The starting design was a 118-residue nanobody (VHH) modelled against a death domain-containing protein from the sponge Amphimedon queenslandica.

Target sequence: TLTIKDLVDIIRVLKDGNFQTTKWLNLGLYLGLIHNDLKVIETNYPRDAERCLRECLAKWLTDDIEATWNKLTIAVGEVGETSVAEYIHV

Starting nanobody: QVQLQESGGGLVQAGGSLRLSCAASGSISSEDNMGWYRQAPGKEREFVAAIYYDGSTYYADSVKGRFTISRDNAKNTVYLQMNSLKPEDTAVYYCAVRDFSRGARRYWGQGTQVTVSS

Folding the sequences together gives this model.
């Protein structure tokens, strides 16, 4: 189970796997976050996709007490980042 | 520290089969994923297959239906059965482990050469 302590590792893995940061909002949706909460993040950090991704993941890790790498990997695949999902697998 | 040792590579005719093995030693979690990558000369290393501790498997599109990944959790060993081999499968095959208990670090074996002749 992942918590906010794992945020740094998650960011590193996504970066190393070349996750497209501009897909952060859709990633948040597939992780189960509410669209309005994601729009607040976007408003707070306009045109800063890297920061938006970080804040999105931080919110997910705070909200989902059963957060897992598998949930993240599935969501990554759902946004069309198949090669990144493969990278996270192994 | 996880140490990985591949075996089973070699020269095979197109249409033939090979089975790769990779034994993991050292500190390894039962929740780690194991898998295979390959690298042909002049190309980037590419994903081939992964297997979770629970037996769930994932394959690159280029190998689906021809390759089968399996693992023996008691021996910490992963296998790659490669059937219907093609010359484009020629590559160095690398065993990999992703250790989610240690920051999702990835460990690599030394690689084993697979050469498929026409």
């Amino acid at each position: 189970t992942l918590t906010i302590k794992d945020l740094v590792d998650i960011i590193r893995v996504l970066k190393d796997g070349n996750f497209q940061t501009t897909k952060w909002l859709n990633l948040g949706l597939y992780l189960g976050l509410i669209h309005n909460d994601l729009k607040v993040i976007e408003t707070n950090y306009p045109r800063d996709a890297e920061r938006c991704l970080r804040e999105c993941l931080a919110k997910w890790l705070t909200d989902d007490i059963e957060a897992t790498w598998n949930k993240l990997t599935i969501a990554v695949g759902e946004v069309g980042e198949t090669s990144v999902a493969e990278y996270i697998h192994v | 520290q996880v140490q990985l040792q591949e075996s089973g590579g070699g020269l095979v005719q197109a249409g033939g089969s090979l089975r790769l093995s990779c034994a993991a030693s050292g500190s390894i979690s039962s929740e780690d994923n194991m898998g295979w990558y390959r690298q042909a000369p002049g190309k980037e290393r590419e994903f081939v297959a992964a297997i979770y501790y629970d037996g769930s498997t994932y394959y690159a599109d280029s190998v689906k239906g021809r390759f089968t990944i399996s693992r023996d959790n008691a021996k910490n060993t992963v296998y790659l059965q490669m059937n219907s081999l093609k010359p484009e499968d020629t590559a160095v095959y690398y065993c990999a482990v992703r250790d989610f208990s240690r920051g999702a670090r990835r460990y690599w074996g030394q690689g084993t050469q697979v050469t498929v002749s026409s």

Residues are numbered sequentially along each chain, not by an antibody scheme. All structures and outcomes here were computed, and no affinity was measured.

The nanobody sat around the end of the target chain. Its framework residues Y37 and F47 lay against target V90, with F47 also reaching E86, while A50, Y52 and Y58 in CDR2 gathered around target H89. Hydrogen bonds ran to the target backbone from N33 in CDR1 (to H89), R98 in CDR3 (to Y87 and I88), and Y37 and R106 (to V90). Elsewhere in CDR3, F100 and A104 rested on target W69, and the backbone of G103 hydrogen-bonded to target R12. Each variant was built on, and compared with, the best design up to that point, called the incumbent.

## Variant 1: V97M

V97M, at the base of CDR3, was predicted to bind more tightly and became the incumbent. Both valine and methionine only grazed target V90, and binder R106 lost its side-chain contact with that residue. The contacts did not explain the gain.

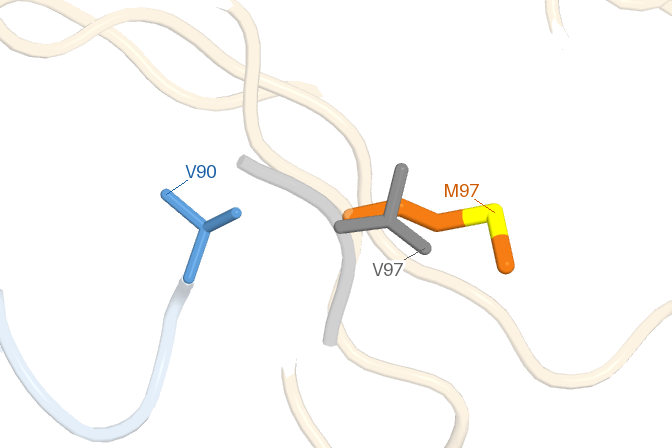
V97M near target V90, with the old side chain in gray, the new one in orange and target residues in blue. These views use one predicted model apiece and draw its polar contacts as dashes; the description keeps to bonds found in a majority of the models.

## Variant 2: Y58H

Y58H in CDR2 was expected to hurt greatly and was dropped. The tyrosine had lain against target H89, whereas the smaller, more polar histidine kept no consistent contact with the target. Binder R98 and F100 now touched H89, suggesting a rearranged interface that did not make up for the change.

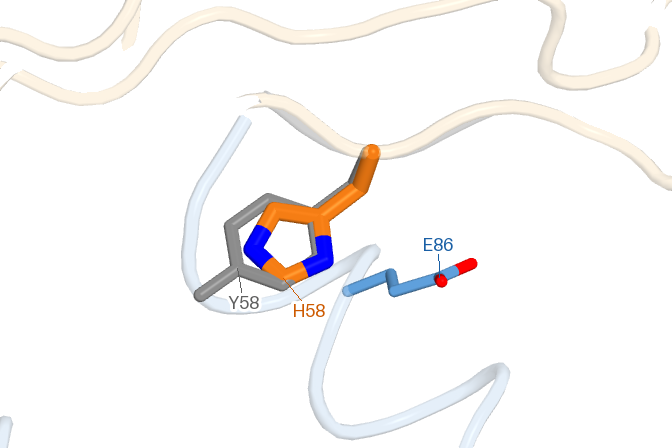
Y58H and target E86, with the old binder laid onto the new pose.

## Variant 3: Y58N

With Y58N, predicted binding was also much weaker, and Y58 stayed. The asparagine gave up target H89 and only brushed E86. Binder N33 no longer leaned on H89 either, although R98, F100 and R106 gained contacts along the target's last residues. In this design, a change at position 58 appeared to disturb the wider fit around H89.

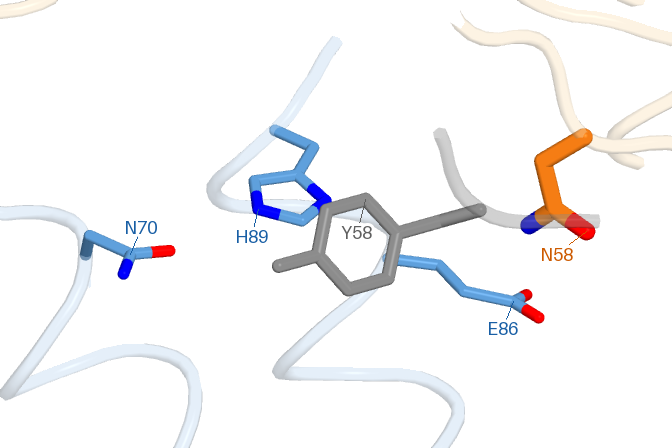
Y58N with target N70, E86 and H89.

## Variant 4: M97F/R98N

The CDR3 pair M97F/R98N was predicted to bind far more weakly and was discarded. No reliable binding arrangement emerged. Asparagine may have been too short to reproduce the hydrogen bonds from R98 to the backbone of target Y87 and I88, but the rigid phenylalanine next to it could also have contributed.

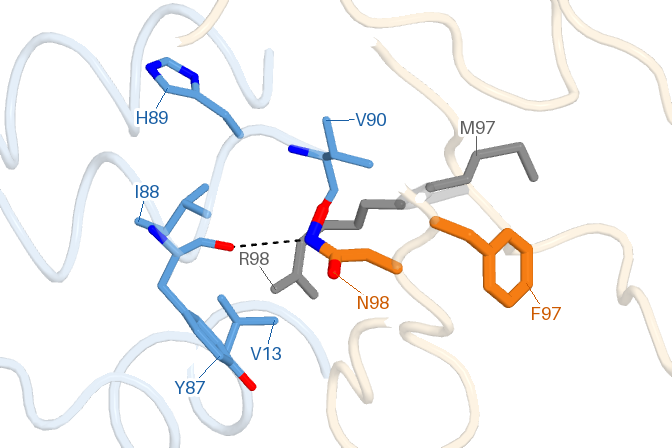
M97F/R98N with target V13, Y87, I88, H89 and V90.

## Variant 5: M34S

M34S in CDR1 was expected to hurt, so methionine was kept. Neither residue made more than glancing contact with target V90, yet binder N33 stopped resting on target H89, and R98 on Y87. This position usually faces the nanobody core, so a small polar side chain may have given the loops less support.

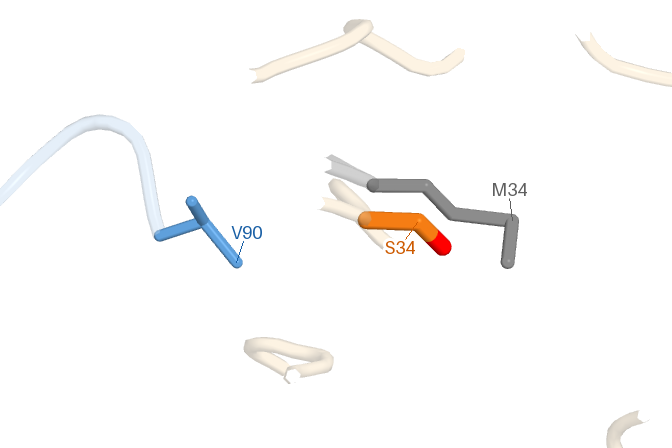
M34S near target V90.

## Variant 6: Y52F/G103N

Combining Y52F in CDR2 with G103N in CDR3 gave much weaker predicted binding, and neither was retained. In the incumbent, Y52 touched target N70 and H89 and hydrogen-bonded to H89, while the G103 backbone bonded to target R12. Phenylalanine lacks the tyrosine hydroxyl, and asparagine is less flexible than glycine, but the variant could not be placed with confidence and the cause remained unresolved.

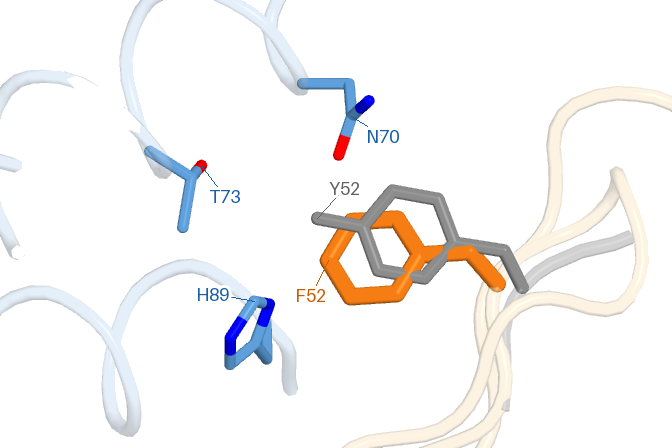
Y52F with target N70, T73 and H89, the variant laid onto the earlier design's pose.

## Variant 7: M34L/A50L

M34L/A50L, spanning CDR1 and CDR2, was expected to hurt substantially and was set aside. The modelled complex was too uncertain to interpret. A50 had sat directly against target H89 and V90, where leucine might not fit, although an effect of M34L on the core could not be excluded.

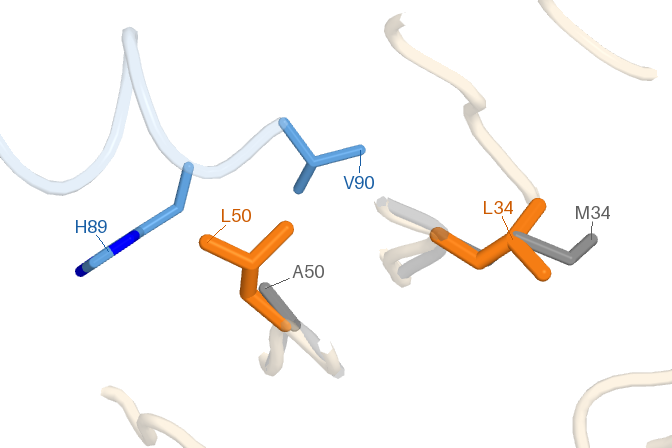
M34L/A50L with target H89 and V90, the variant laid onto the earlier design's pose.

## Variant 8: Y58L/R98W

Predicted binding fell steeply with Y58L/R98W, and the incumbent stood. The pair replaced both the CDR2 ring beside target H89 and the CDR3 arginine bonded to the backbone of Y87 and I88. Bulky tryptophan seemed a poor substitute for that flexible hydrogen-bond donor, but no dependable pose was found and the two effects were not separated.

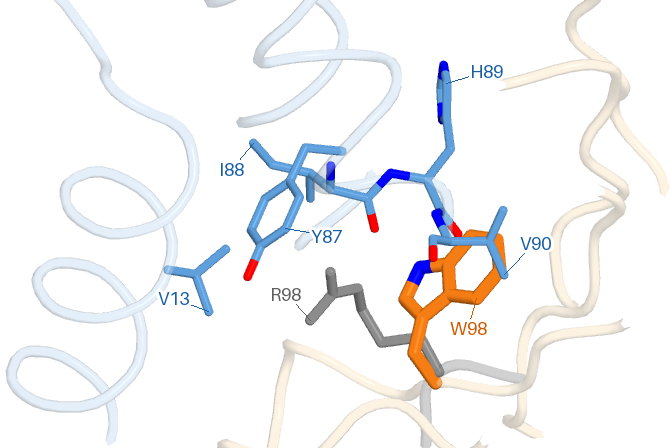
R98W with target V13, Y87, I88, H89 and V90, the variant laid onto the earlier design's pose.

## Variant 9: A104I

A104I in CDR3 was predicted to bind more weakly and was not adopted. Isoleucine kept the alanine's contact with target W69 and additionally reached D9 and V13. The broader contact brought no benefit, perhaps because a large side chain crowded the loop against the target helices.

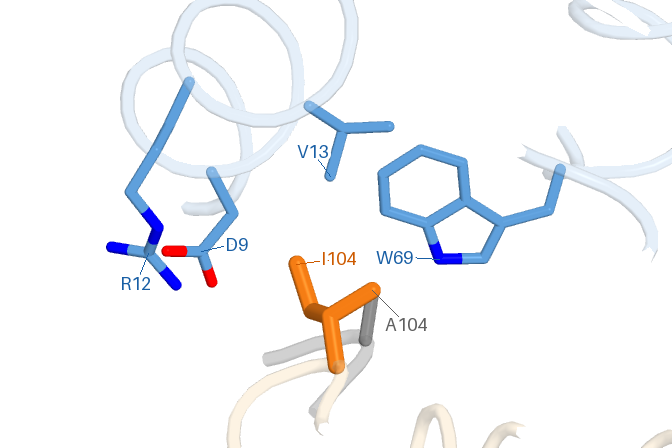
A104I with target D9, R12, V13 and W69.

## Variant 10: F100Y

F100Y, also in CDR3, was expected to hurt, leaving phenylalanine in place. Both rings lay against target W69 and I88, and tyrosine added a hydrogen bond to the I88 backbone. That bond may not have repaid the cost of taking a hydroxyl out of water and into a largely nonpolar site.

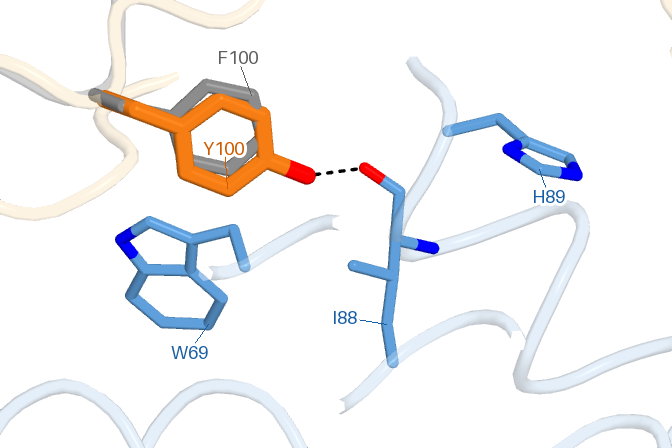
F100Y with target W69, I88 and H89.

## Variant 11: Y52T/G103R

Y52T/G103R was predicted to bind more tightly, and both substitutions joined V97M in the incumbent. In CDR2, threonine lost the tyrosine's contact with target N70 and its hydrogen bond to H89, which it now scarcely reached. In CDR3, arginine preserved the backbone bond to target R12 and lay against D9, forming a salt bridge.

The charge pairing was a plausible source of the gain, though neither substitution was tested alone. The result also showed that neither Y52 nor G103 was indispensable, so their loss alone did not account for variant 6.

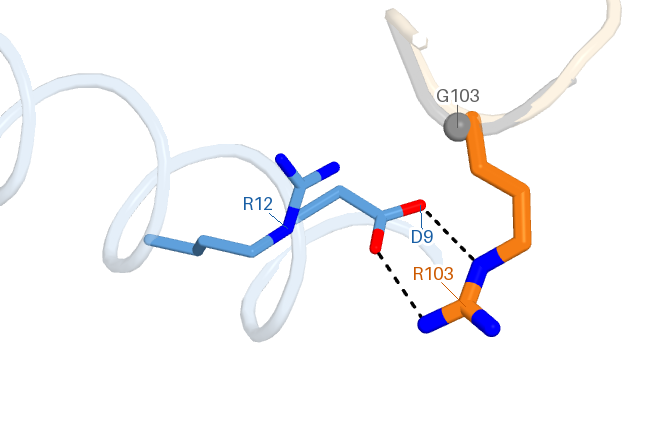
G103R with target D9 and R12.

## Variant 12: A104R

A104R was expected to hurt severely and was rejected. Alanine had fitted against target W69, whereas the arginine variant had no well-defined placement. Despite the acidic target D9 nearby, this CDR3 position appeared short of room, consistent with the isoleucine result. Repulsion from target R12 may have added to the penalty.

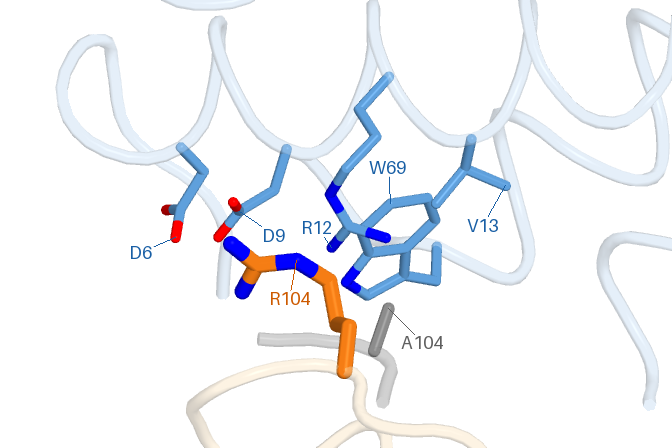
A104R with target D6, D9, R12, V13 and W69, the variant laid onto the earlier design's pose.

## Variant 13: R106Q

Tighter binding was predicted for R106Q, near the end of CDR3, and it was carried forward. Glutamine retained the contact with target Y87 and the hydrogen bond to the V90 backbone, and added a hydrogen bond to Y87. Binder R98 now lay close to the like-charged target R12. The gain could have reflected the new bond or the removal of a positive charge from an arginine-rich loop.

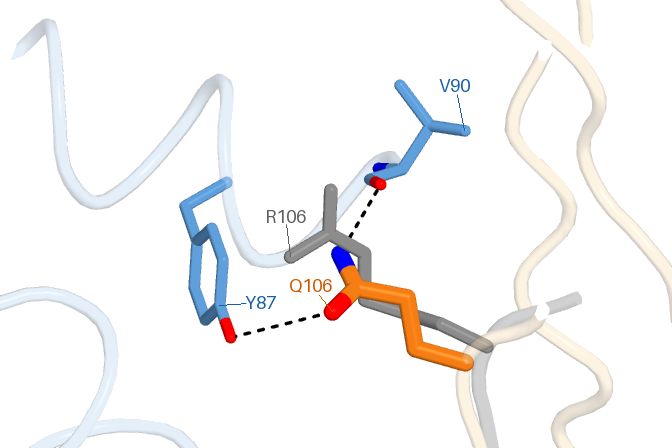
R106Q with target Y87 and V90.

## Variant 14: G35D/F100L

G35D/F100L was predicted to bind much more weakly and went no further. Its position on the target was uncertain. G35D put an acid at the end of CDR1, where glycine had just skimmed the hydrophobic target V90, and F100L removed the CDR3 ring that met W69 and I88. Either change could have been responsible.

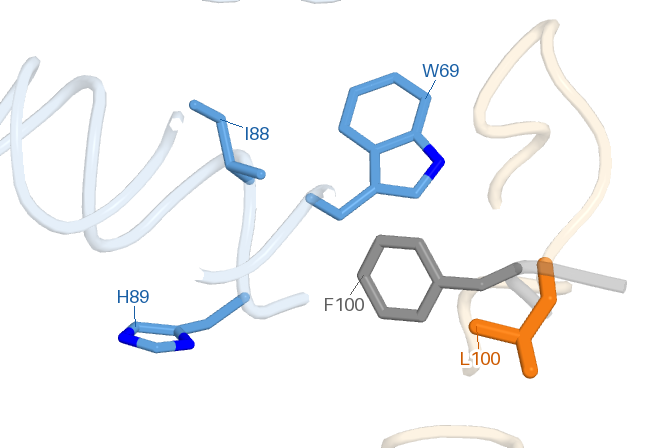
F100L with target W69, I88 and H89, the variant laid onto the earlier design's pose.

## Variant 15: R98Q

On its own, R98Q was expected to hurt greatly, and arginine was retained. R98 had bonded to the backbone of target Y87 and I88 and touched V90, while sitting near R12. Glutamine removed the potential repulsion but yielded no credible pose, suggesting that arginine's reach and hydrogen-bond donors mattered more.

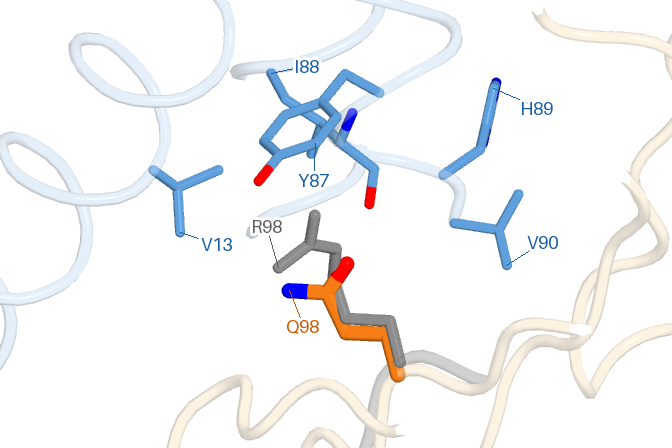
R98Q with target V13, Y87, I88, H89 and V90, the variant laid onto the earlier design's pose.

## Variant 16: R98D

Reversing the charge with R98D likewise gave far weaker predicted binding and was not kept. Aspartate might in principle attract target R12, but it is short and cannot donate side-chain hydrogen bonds to the backbone carbonyls of Y87 and I88. The complex again failed to settle, supporting an anchoring role for this CDR3 arginine.

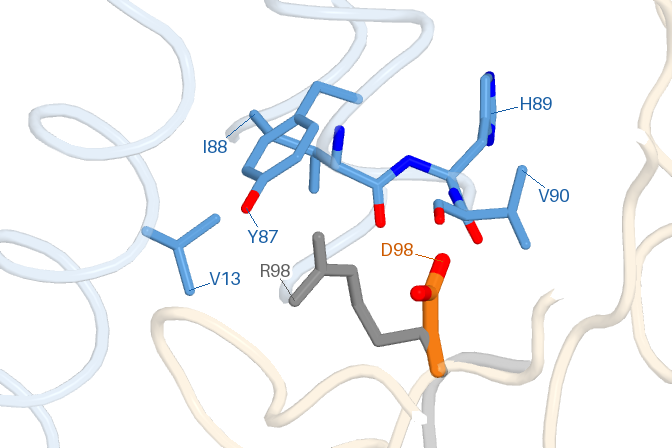
R98D with target V13, Y87, I88, H89 and V90, the variant laid onto the earlier design's pose.

## Variant 17: Q106M

Q106M left predicted binding essentially unchanged, and the incumbent kept glutamine. Methionine lost the hydrogen bonds to target Y87 and V90 but nestled against both residues. Meanwhile, binder Y37 bonded to the V90 backbone and R98 touched target V13. The glutamine's bonds thus seemed replaceable, and what the two side chains shared was similar length and no charge.

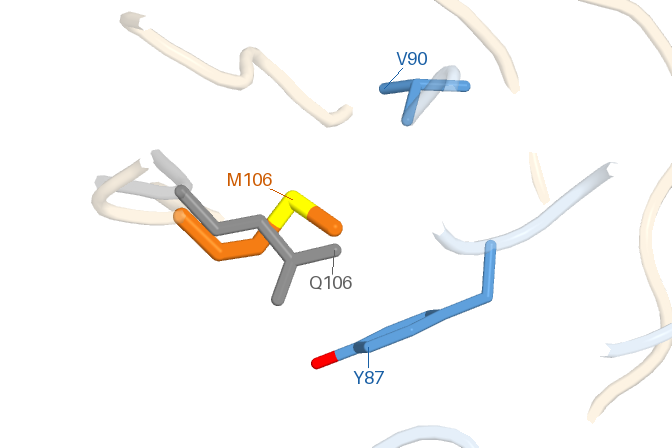
Q106M with target Y87 and V90.

## Variant 18: Y58S

Y58S was expected neither to help nor to hurt appreciably, and tyrosine remained. Serine made only marginal contact with target H89, while binder N33 gained a hydrogen bond to it that may have compensated. The ring was therefore dispensable here. Histidine and asparagine had been tested before Y52T, G103R and R106Q were introduced, so the contrast could reflect either the side chain or the surrounding design.

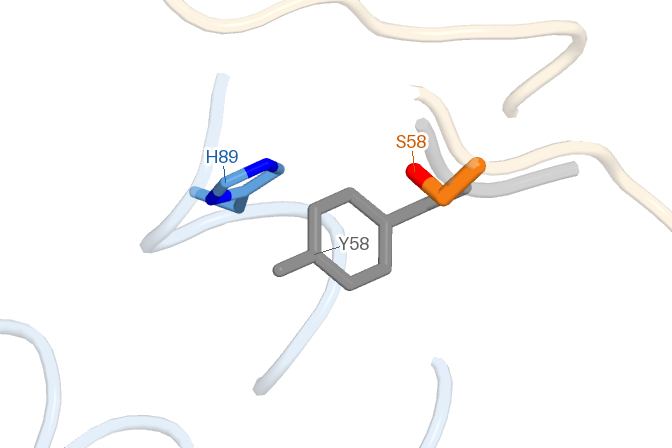
Y58S beside target H89.

## The resulting design and the target's preferences

The best design was variant 13, carrying Y52T/V97M/G103R/R106Q. It was predicted to bind much more tightly than the starting nanobody, and its interface was modelled with confidence.

Final nanobody: QVQLQESGGGLVQAGGSLRLSCAASGSISSEDNMGWYRQAPGKEREFVAAITYDGSTYYADSVKGRFTISRDNAKNTVYLQMNSLKPEDTAVYYCAMRDFSRRARQYWGQGTQVTVSS

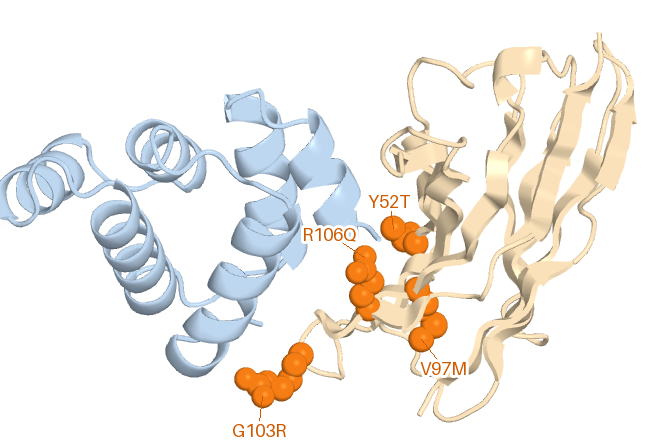
The whole final complex, with the target in pale blue, the binder in pale orange and side chains that differ from the start as orange spheres.

The predictions favored a binder that gripped the target's terminal stretch, E86 to V90, through both backbone and side chains. Arginine at binder position 98, bonded to the backbone of Y87 and I88, was the clearest requirement, and every variant lacking it fared far worse. N33 bonded to the H89 backbone, while Y37, F47 and A50 supplied a nonpolar surface for V90. At 106, an uncharged side chain beside target Y87 was preferred, with glutamine and methionine serving about equally.

On the neighboring helices, the predictions favored phenylalanine at binder position 100 against target W69 and I88, small alanine at 104 against W69, and arginine at 103 paired with D9, the last seen only together with T52. Methionine at 97 was favored for reasons the contacts did not reveal. Position 58, beside target H89, accepted tyrosine or, in the final design, serine.

The changes to avoid, by these predictions, were larger side chains at 104, a hydroxyl on the ring at 100, serine at 34 and, at least in the earlier design, histidine or asparagine at 58. Additional contacts or hydrogen bonds did not by themselves make a better design.